# Fitting a nanobody to the helices of an anti-anti-sigma factor

A glutamate sits beside a phenylalanine near the end of a helix, putting a negative charge right next to a greasy ring. Together with nearby lysines and more glutamates, it makes a site that mixes charged and nonpolar chemistry. The target is an anti-anti-sigma factor from the Bacteroidota/Chlorobiota group, and the binder is a 115-residue nanobody. All structures and outcomes here are computed, and none has been tested in the lab.

Target sequence: MEFKTENIELNGQTFTSVILDDESPGLSKLSELKQIILEKLETGQKFIAIDLGSVSNMNSSGLGILISCLKSVKEFQGEFVLLNPCDKLRHIFQITKLDSVFNII

Starting nanobody: QVQLQESGGGLVQPGGSLRLSCAASGSTISGYELGWYRQPPGKQREWVATIFPRGSIVYADSVKGRFAISRDNAKNTVYLQMNDLKPEDTAVYYCNADRLFLESWGQGTQVTVSS

Backbone model:
């Protein structure tokens, strides 16, 4: 129940990047991710990124949890970024229209 | 799946107060992110306030200091206390419960602030 995190710079702002080190993360892993993001928001860290570089697959439940993360970050008046999605995952975001919802780099 | 029913809406004069209730059934609200949204006449629905499972609360800037969200897990109910009401607060108010991607909405209750 742990995620590697690192600080990264995006457009002059320091983001906390949470690394999702799982090729096909299940609902349990993604629920833990949401809990970690909430903890960071509650302690004042509002500039959040999720590194998707290891992810090759994600179903509709996983996409829903990412949407839930974005919703919470926005309510805390922060910014939410998805990093390094592979081509397959970029295509999933495109066909679900989530590429217009998420800030993807 | 949780089912939500709002009550407590009505007509109130500017500067007045009103308390909305949202009774939940079918599941306990423990563990849910609970929120209030509103849809002003002719406008898109907008977020008002959220109370998170661990008790953190966030408000939209337009209501901060005037509105208070709370919940009573034993009564399976979430509340919105609205003070110092303004004509701009006129809207249908909706209760929302969200756990991961399992989202439920109430049917809404009308609040009208008019002199």

Numbering runs sequentially along each chain, not by an antibody scheme. That glutamate is the target's Glu75, and the nanobody approaches this face with its framework and all three binding loops, CDR1, CDR2 and CDR3. Every replacement is made in the nanobody, on the current lead: the best design so far, initially the starting sequence.

## S56N and F101M

Q: Ser56 in CDR2 hydrogen bonds to the target's Glu42, and Phe101 in CDR3 rests on its Ser61, Gly64 and Ile65. How does the S56N/F101M design compare with the current lead in predicted affinity?

A: It falls far short, with no reliable binding pose. Asparagine may be too large for the serine's spot, or flexible methionine a poor substitute for a ring, but the pairing hides which matters.

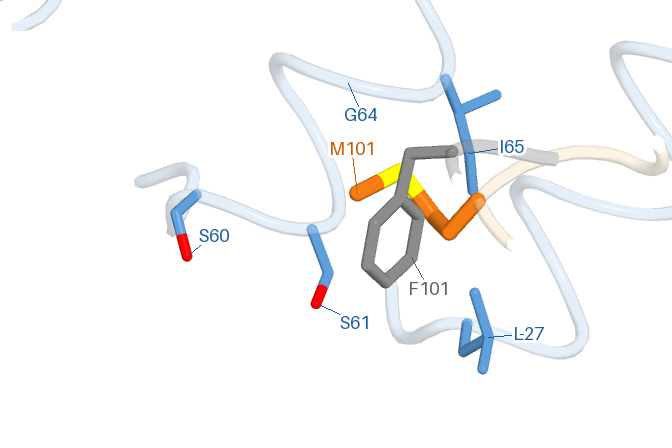
F101M near the target's Ser61, Gly64 and Ile65, with the old side chain gray, the new one orange and target residues blue. Only one of the repeated predictions is pictured each time, with dashes for its possible hydrogen bonds; the description keeps to bonds found in a majority of the models.

## F52M and V58N

Q: In CDR2, Phe52 lies against the target's Leu38 and Phe76, and Val58 against its Glu75 and Phe76. Are F52M and V58N together predicted to tighten binding?

A: No, predicted binding is weaker, and the pose is uncertain. Losing a ring and adding a polar amide may both weaken the nonpolar cover over Phe76.

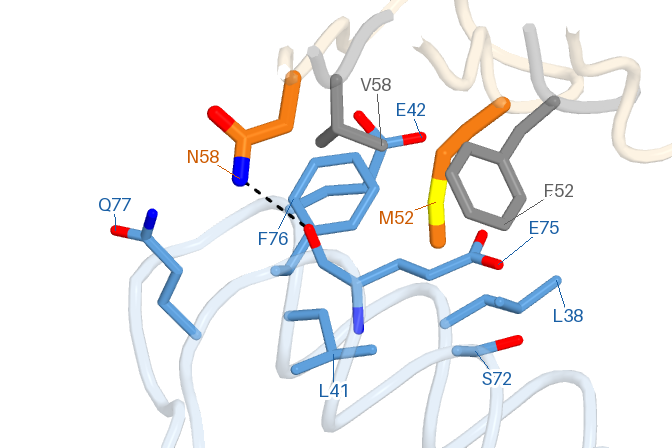
F52M and V58N with the target's Leu38, Glu75 and Phe76.

## N96F and D98E

Q: In CDR3, Asn96 grazes the target's Lys71, while Asp98 forms a salt bridge with it. Is the modelled effect of N96F with D98E enhancing, neutral or detrimental?

A: Enhancing, and this design becomes the current lead. Glu98 keeps the salt bridge and adds a hydrogen bond to the target's Ser68, while Phe96 still only brushes Lys71. Elsewhere, the nanobody's Tyr37 loses its hydrogen bond to Lys71, and its Arg54 loses a salt bridge to Glu39. Glutamate's extra reach may help, though neither replacement can be credited alone.

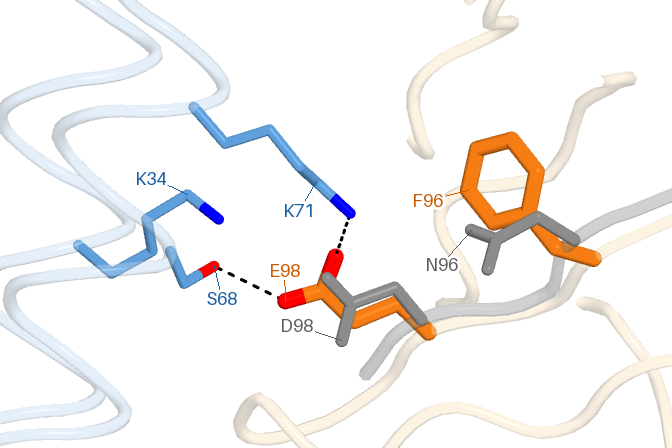
N96F and D98E with the target's Lys34, Ser68 and Lys71.

## T50V

Q: Thr50 in CDR2 hydrogen bonds to the target's Glu75. What happens to predicted affinity with T50V?

A: It falls sharply, and no dependable pose emerges. Valine has nearly the shape of threonine, with a methyl in place of the hydroxyl. That points to the hydrogen bond as the important feature: a carboxylate shielded from water needs donors around it.

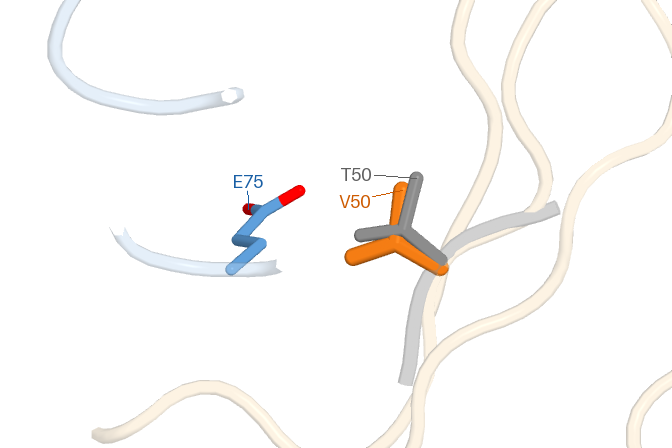
T50V, superimposed, beside the target's Glu75.

## F52S

Q: The nanobody's Phe52 contacts the target's Leu38 and Phe76. Does F52S sacrifice predicted binding strength?

A: Yes, a great deal, and the docking becomes uncertain. Serine is tiny and polar, so it probably leaves a gap where the ring met two hydrophobic side chains.

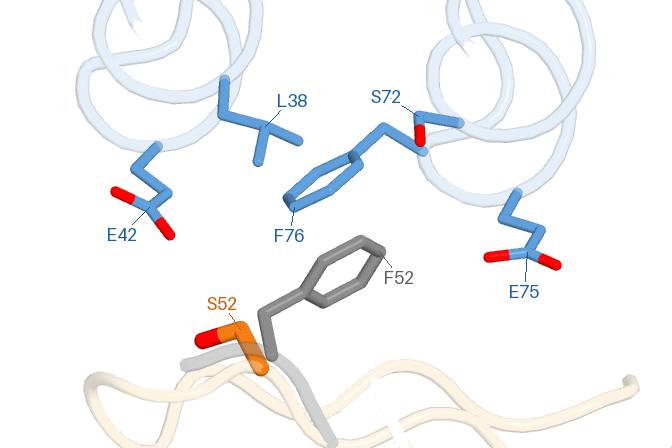
F52S, superimposed, near the target's Leu38, Ser72 and Phe76.

## E33D and R54S

Q: Glu33 in CDR1 forms a salt bridge with the target's Lys34, and Arg54 in CDR2 now only skims its Glu42. How does the E33D/R54S design compare with the current lead?

A: Its predicted affinity is far lower, with no trustworthy pose. Aspartate keeps the charge but may not reach the lysine, while serine removes a positive charge near the target's glutamates. Either could be responsible.

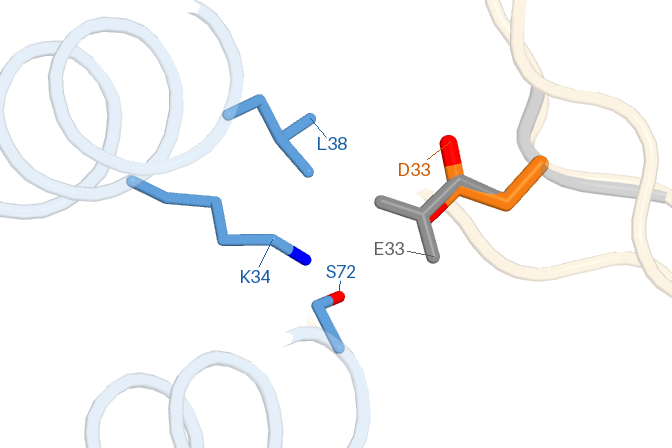
E33D, superimposed, near the target's Lys34, Leu38 and Ser72.

## V58A

Q: The nanobody's Val58 sits against the target's Glu75 and Phe76. Is the V58A design expected to bind more tightly than the current lead?

A: No, modelled binding is much weaker, and the nanobody has no clear placement. Alanine is still nonpolar, so the likely problem is the loss of two methyl groups that fill the space beside Phe76.

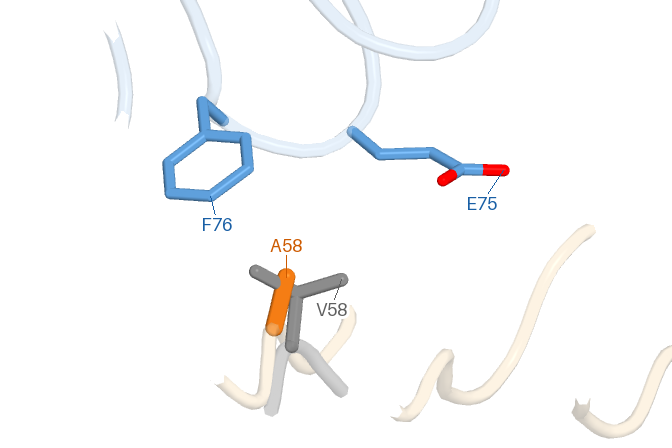
V58A with the target's Glu75 and Phe76.

## V58N

Q: V58N, this time alone, changes the same contact with the target's Glu75 and Phe76. Is its predicted effect enhancing, neutral or detrimental?

A: Strongly detrimental, without a credible pose. Asparagine is close to valine in size, but its amide is costly to bury against a ring. Taken with alanine, it suggests that position 58 needs both bulk and hydrophobicity.

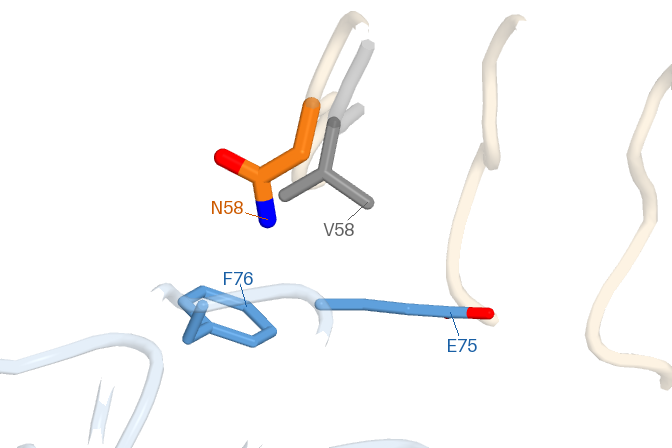
V58N with the target's Glu75 and Phe76.

## R54H and E103R

Q: The nanobody's Arg54 lightly touches the target's Glu42, and Glu103 in CDR3 forms a salt bridge with its Lys71. What happens to computed affinity with R54H and E103R?

A: It drops steeply, leaving the pose unresolved. Arginine at 103 would put a positive charge near a lysine, and histidine at 54 is shorter and mostly neutral. The two possible costs cannot be separated.

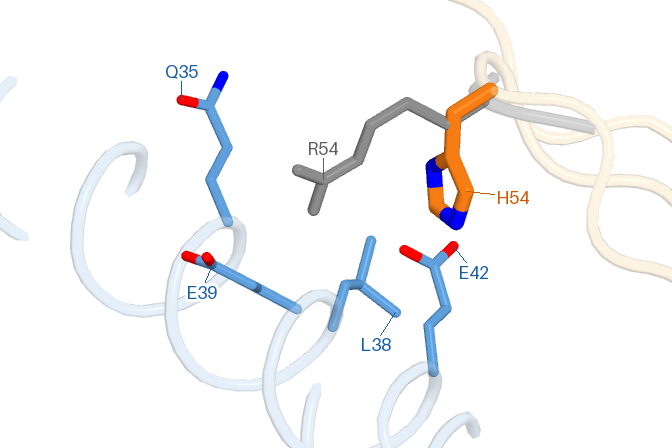
R54H, superimposed, near the target's Leu38, Glu39 and Glu42.

## F101Q

Q: In the current lead, Phe101 lies on the target's Leu27, Ser61, Gly64 and Ile65. Does F101Q give up predicted binding strength?

A: Yes, by a wide margin, and no convincing pose remains. A flexible, polar glutamine is probably a poor partner for the nonpolar Leu27 and Ile65.

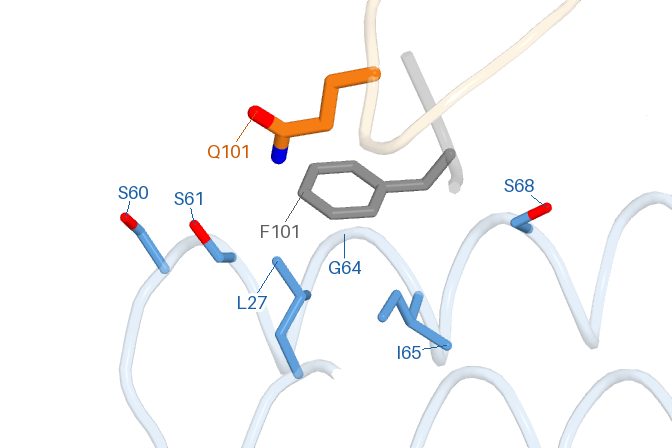
F101Q near the target's Leu27, Ser61, Gly64 and Ile65.

## E33L

Q: The nanobody's Glu33 pairs with the target's Lys34. How does the E33L design measure up to the current lead in predicted affinity?

A: It falls well below, with no reliable pose. Leucine can neither balance the lysine's charge nor accept hydrogen bonds. With only one replacement made, this is more direct evidence that the carboxylate matters.

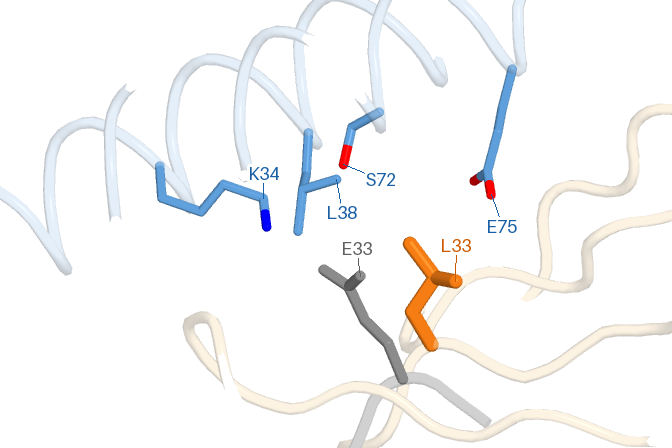
E33L near the target's Lys34, Leu38, Ser72 and Glu75.

## R54Y

Q: The nanobody's Arg54 makes only marginal contact with the target's Glu42. Is R54Y predicted to make binding tighter?

A: No, it is predicted to be far weaker, and the pose is uncertain. So slight a contact does not explain so large a loss. One possibility is that arginine's charge attracts the target's Glu39 and Glu42 even without a close salt bridge.

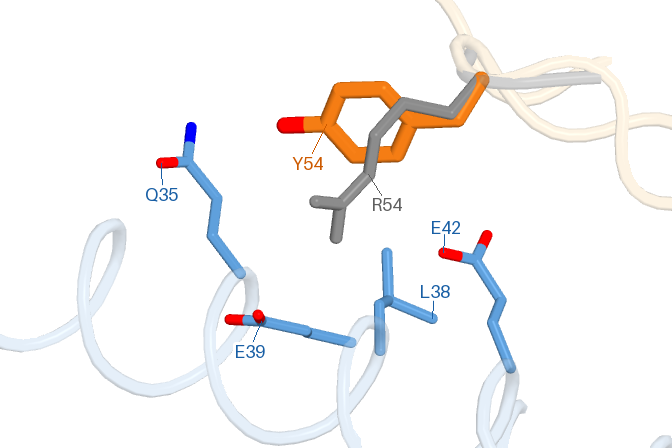
R54Y, superimposed, near the target's Leu38, Glu39 and Glu42.

## E33Q and R54Y

Q: This design changes both Glu33, the partner of the target's Lys34, and Arg54, at the edge of its Glu42. Is E33Q with R54Y enhancing, neutral or detrimental in the prediction?

A: Heavily detrimental, again without a dependable pose. Glutamine keeps glutamate's shape and drops its charge, but R54Y alone already does poorly, so we learn little about position 33.

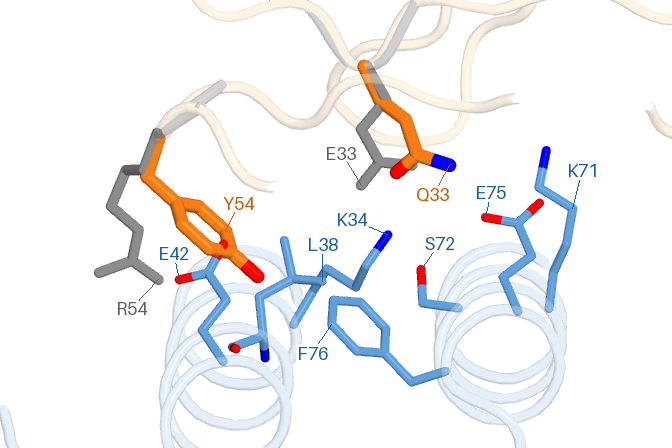
E33Q and R54Y, superimposed, near the target's Lys34, Leu38 and Glu42.

## F101P

Q: The nanobody's Phe101 spreads across the target's Leu27, Ser61, Gly64 and Ile65. What does F101P do to predicted affinity?

A: Affinity rises in the model, making this the current lead. Pro101 keeps only the Leu27 contact. The nanobody's Glu33 now touches Leu38 and hydrogen bonds to Ser72, though it also comes near the like-charged Glu75, and the framework's Asp61 loses its hydrogen bond to the target's Gln77.

Proline's smaller footprint does not explain the gain. It may stiffen CDR3 in a useful shape while staying nonpolar, a combination that neither methionine nor glutamine offers.

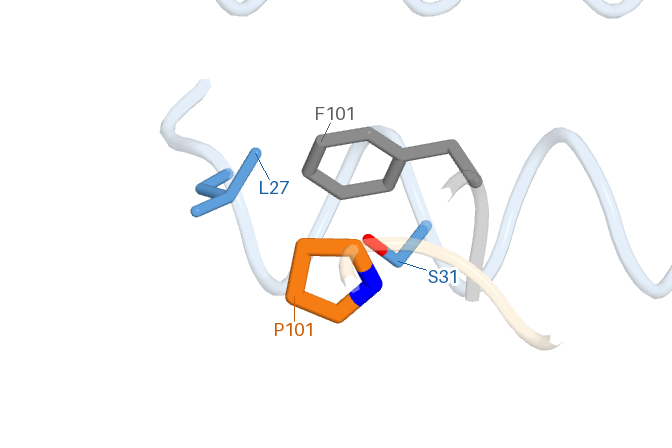
F101P, superimposed, with the target's Leu27 and Ser31.

## F52Y

Q: The nanobody's Phe52 now contacts the target's Leu38, Glu42 and Phe76. Does F52Y cost predicted binding strength?

A: No, predicted strength improves, and this design takes over as the current lead. Tyr52 nestles against Leu38, Ser72 and Phe76 and hydrogen bonds to Ser72 and Glu75. Unlike methionine or serine, tyrosine keeps the ring, which probably lets it fill the nonpolar patch while its hydroxyl reaches polar partners.

Around it, the nanobody gains salt bridges from Glu33 to Lys71 and from Arg54 to Glu42, and Asp61 recovers its bond to Gln77. Glu33 lets go of Leu38 and Ser72, and the nanobody's Pro53 leaves Leu38.

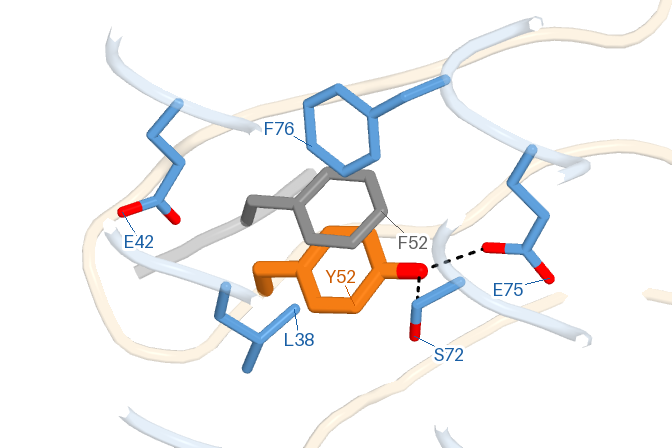
F52Y with the target's Leu38, Ser72, Glu75 and Phe76.

## L100D

Q: Leu100 in CDR3 rests against the target's Lys34, Ile65 and Ser68. How does the L100D design compare with the current lead in predicted affinity?

A: It trails far behind. Asp100 does form a salt bridge with Lys34 and a hydrogen bond to Ser68, but the Ile65 contact disappears. The nanobody also loses the links from Glu98 to Lys34, Arg54 to Glu42 and Asp61 to Gln77. The aspartate seems to compete with Glu98 for a lysine that is already paired, while giving up hydrophobic contact.

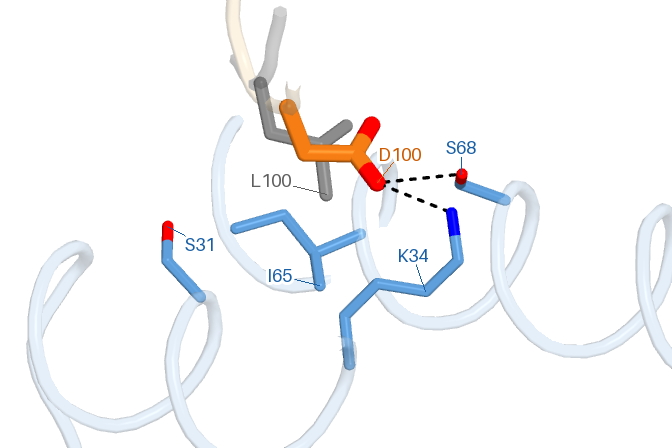
L100D with the target's Ser31, Lys34, Ile65 and Ser68.

## What this target wants

The best design carries F52Y, N96F, D98E and F101P. Its interface is modelled with confidence, and its predicted binding is far better than that of the starting nanobody.

Final sequence: QVQLQESGGGLVQPGGSLRLSCAASGSTISGYELGWYRQPPGKQREWVATIYPRGSIVYADSVKGRFAISRDNAKNTVYLQMNDLKPEDTAVYYCFAERLPLESWGQGTQVTVSS

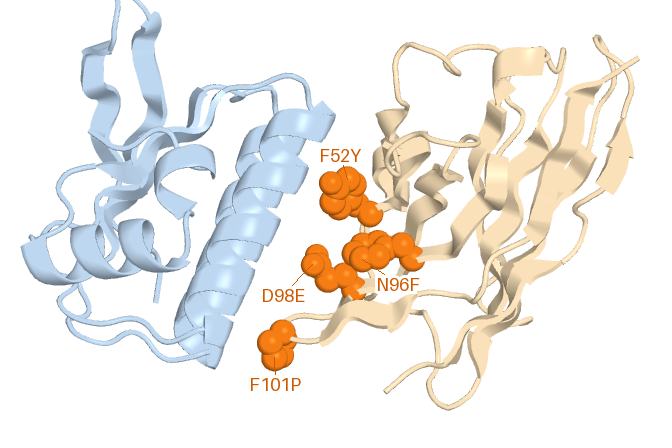
The final complex, with the target pale blue, the nanobody pale orange and side chains that differ from the start as orange spheres.

The predictions favor surrounding the target's Glu75 with hydrogen bond donors, here the nanobody's Trp47, Thr50 and Tyr52. Next door, the target's Leu38 and Phe76 call for nonpolar cover, supplied by the ring at position 52 and by a valine at 58 that also meets Glu75.

They also favor matched charges. The nanobody's Glu33 pairs with the target's Lys34 and Lys71, and its Glu98 with Lys34 and Ser68. Its Arg54 meets the acidic Glu39 and Glu42, supported by Ser56. In CDR3, the preference is for leucine at 100 against the target's Ile65 and proline at 101 against Leu27. Phe96 lies along Lys71, although its own contribution is untested.

The changes to avoid, on these predictions, are removing the hydroxyl at 50 or the ring at 52, shrinking position 58, and losing the charge at 33 or 54. Polar side chains at 58, 100 or 101 are also disfavored, even when, as at 100, they make a new salt bridge.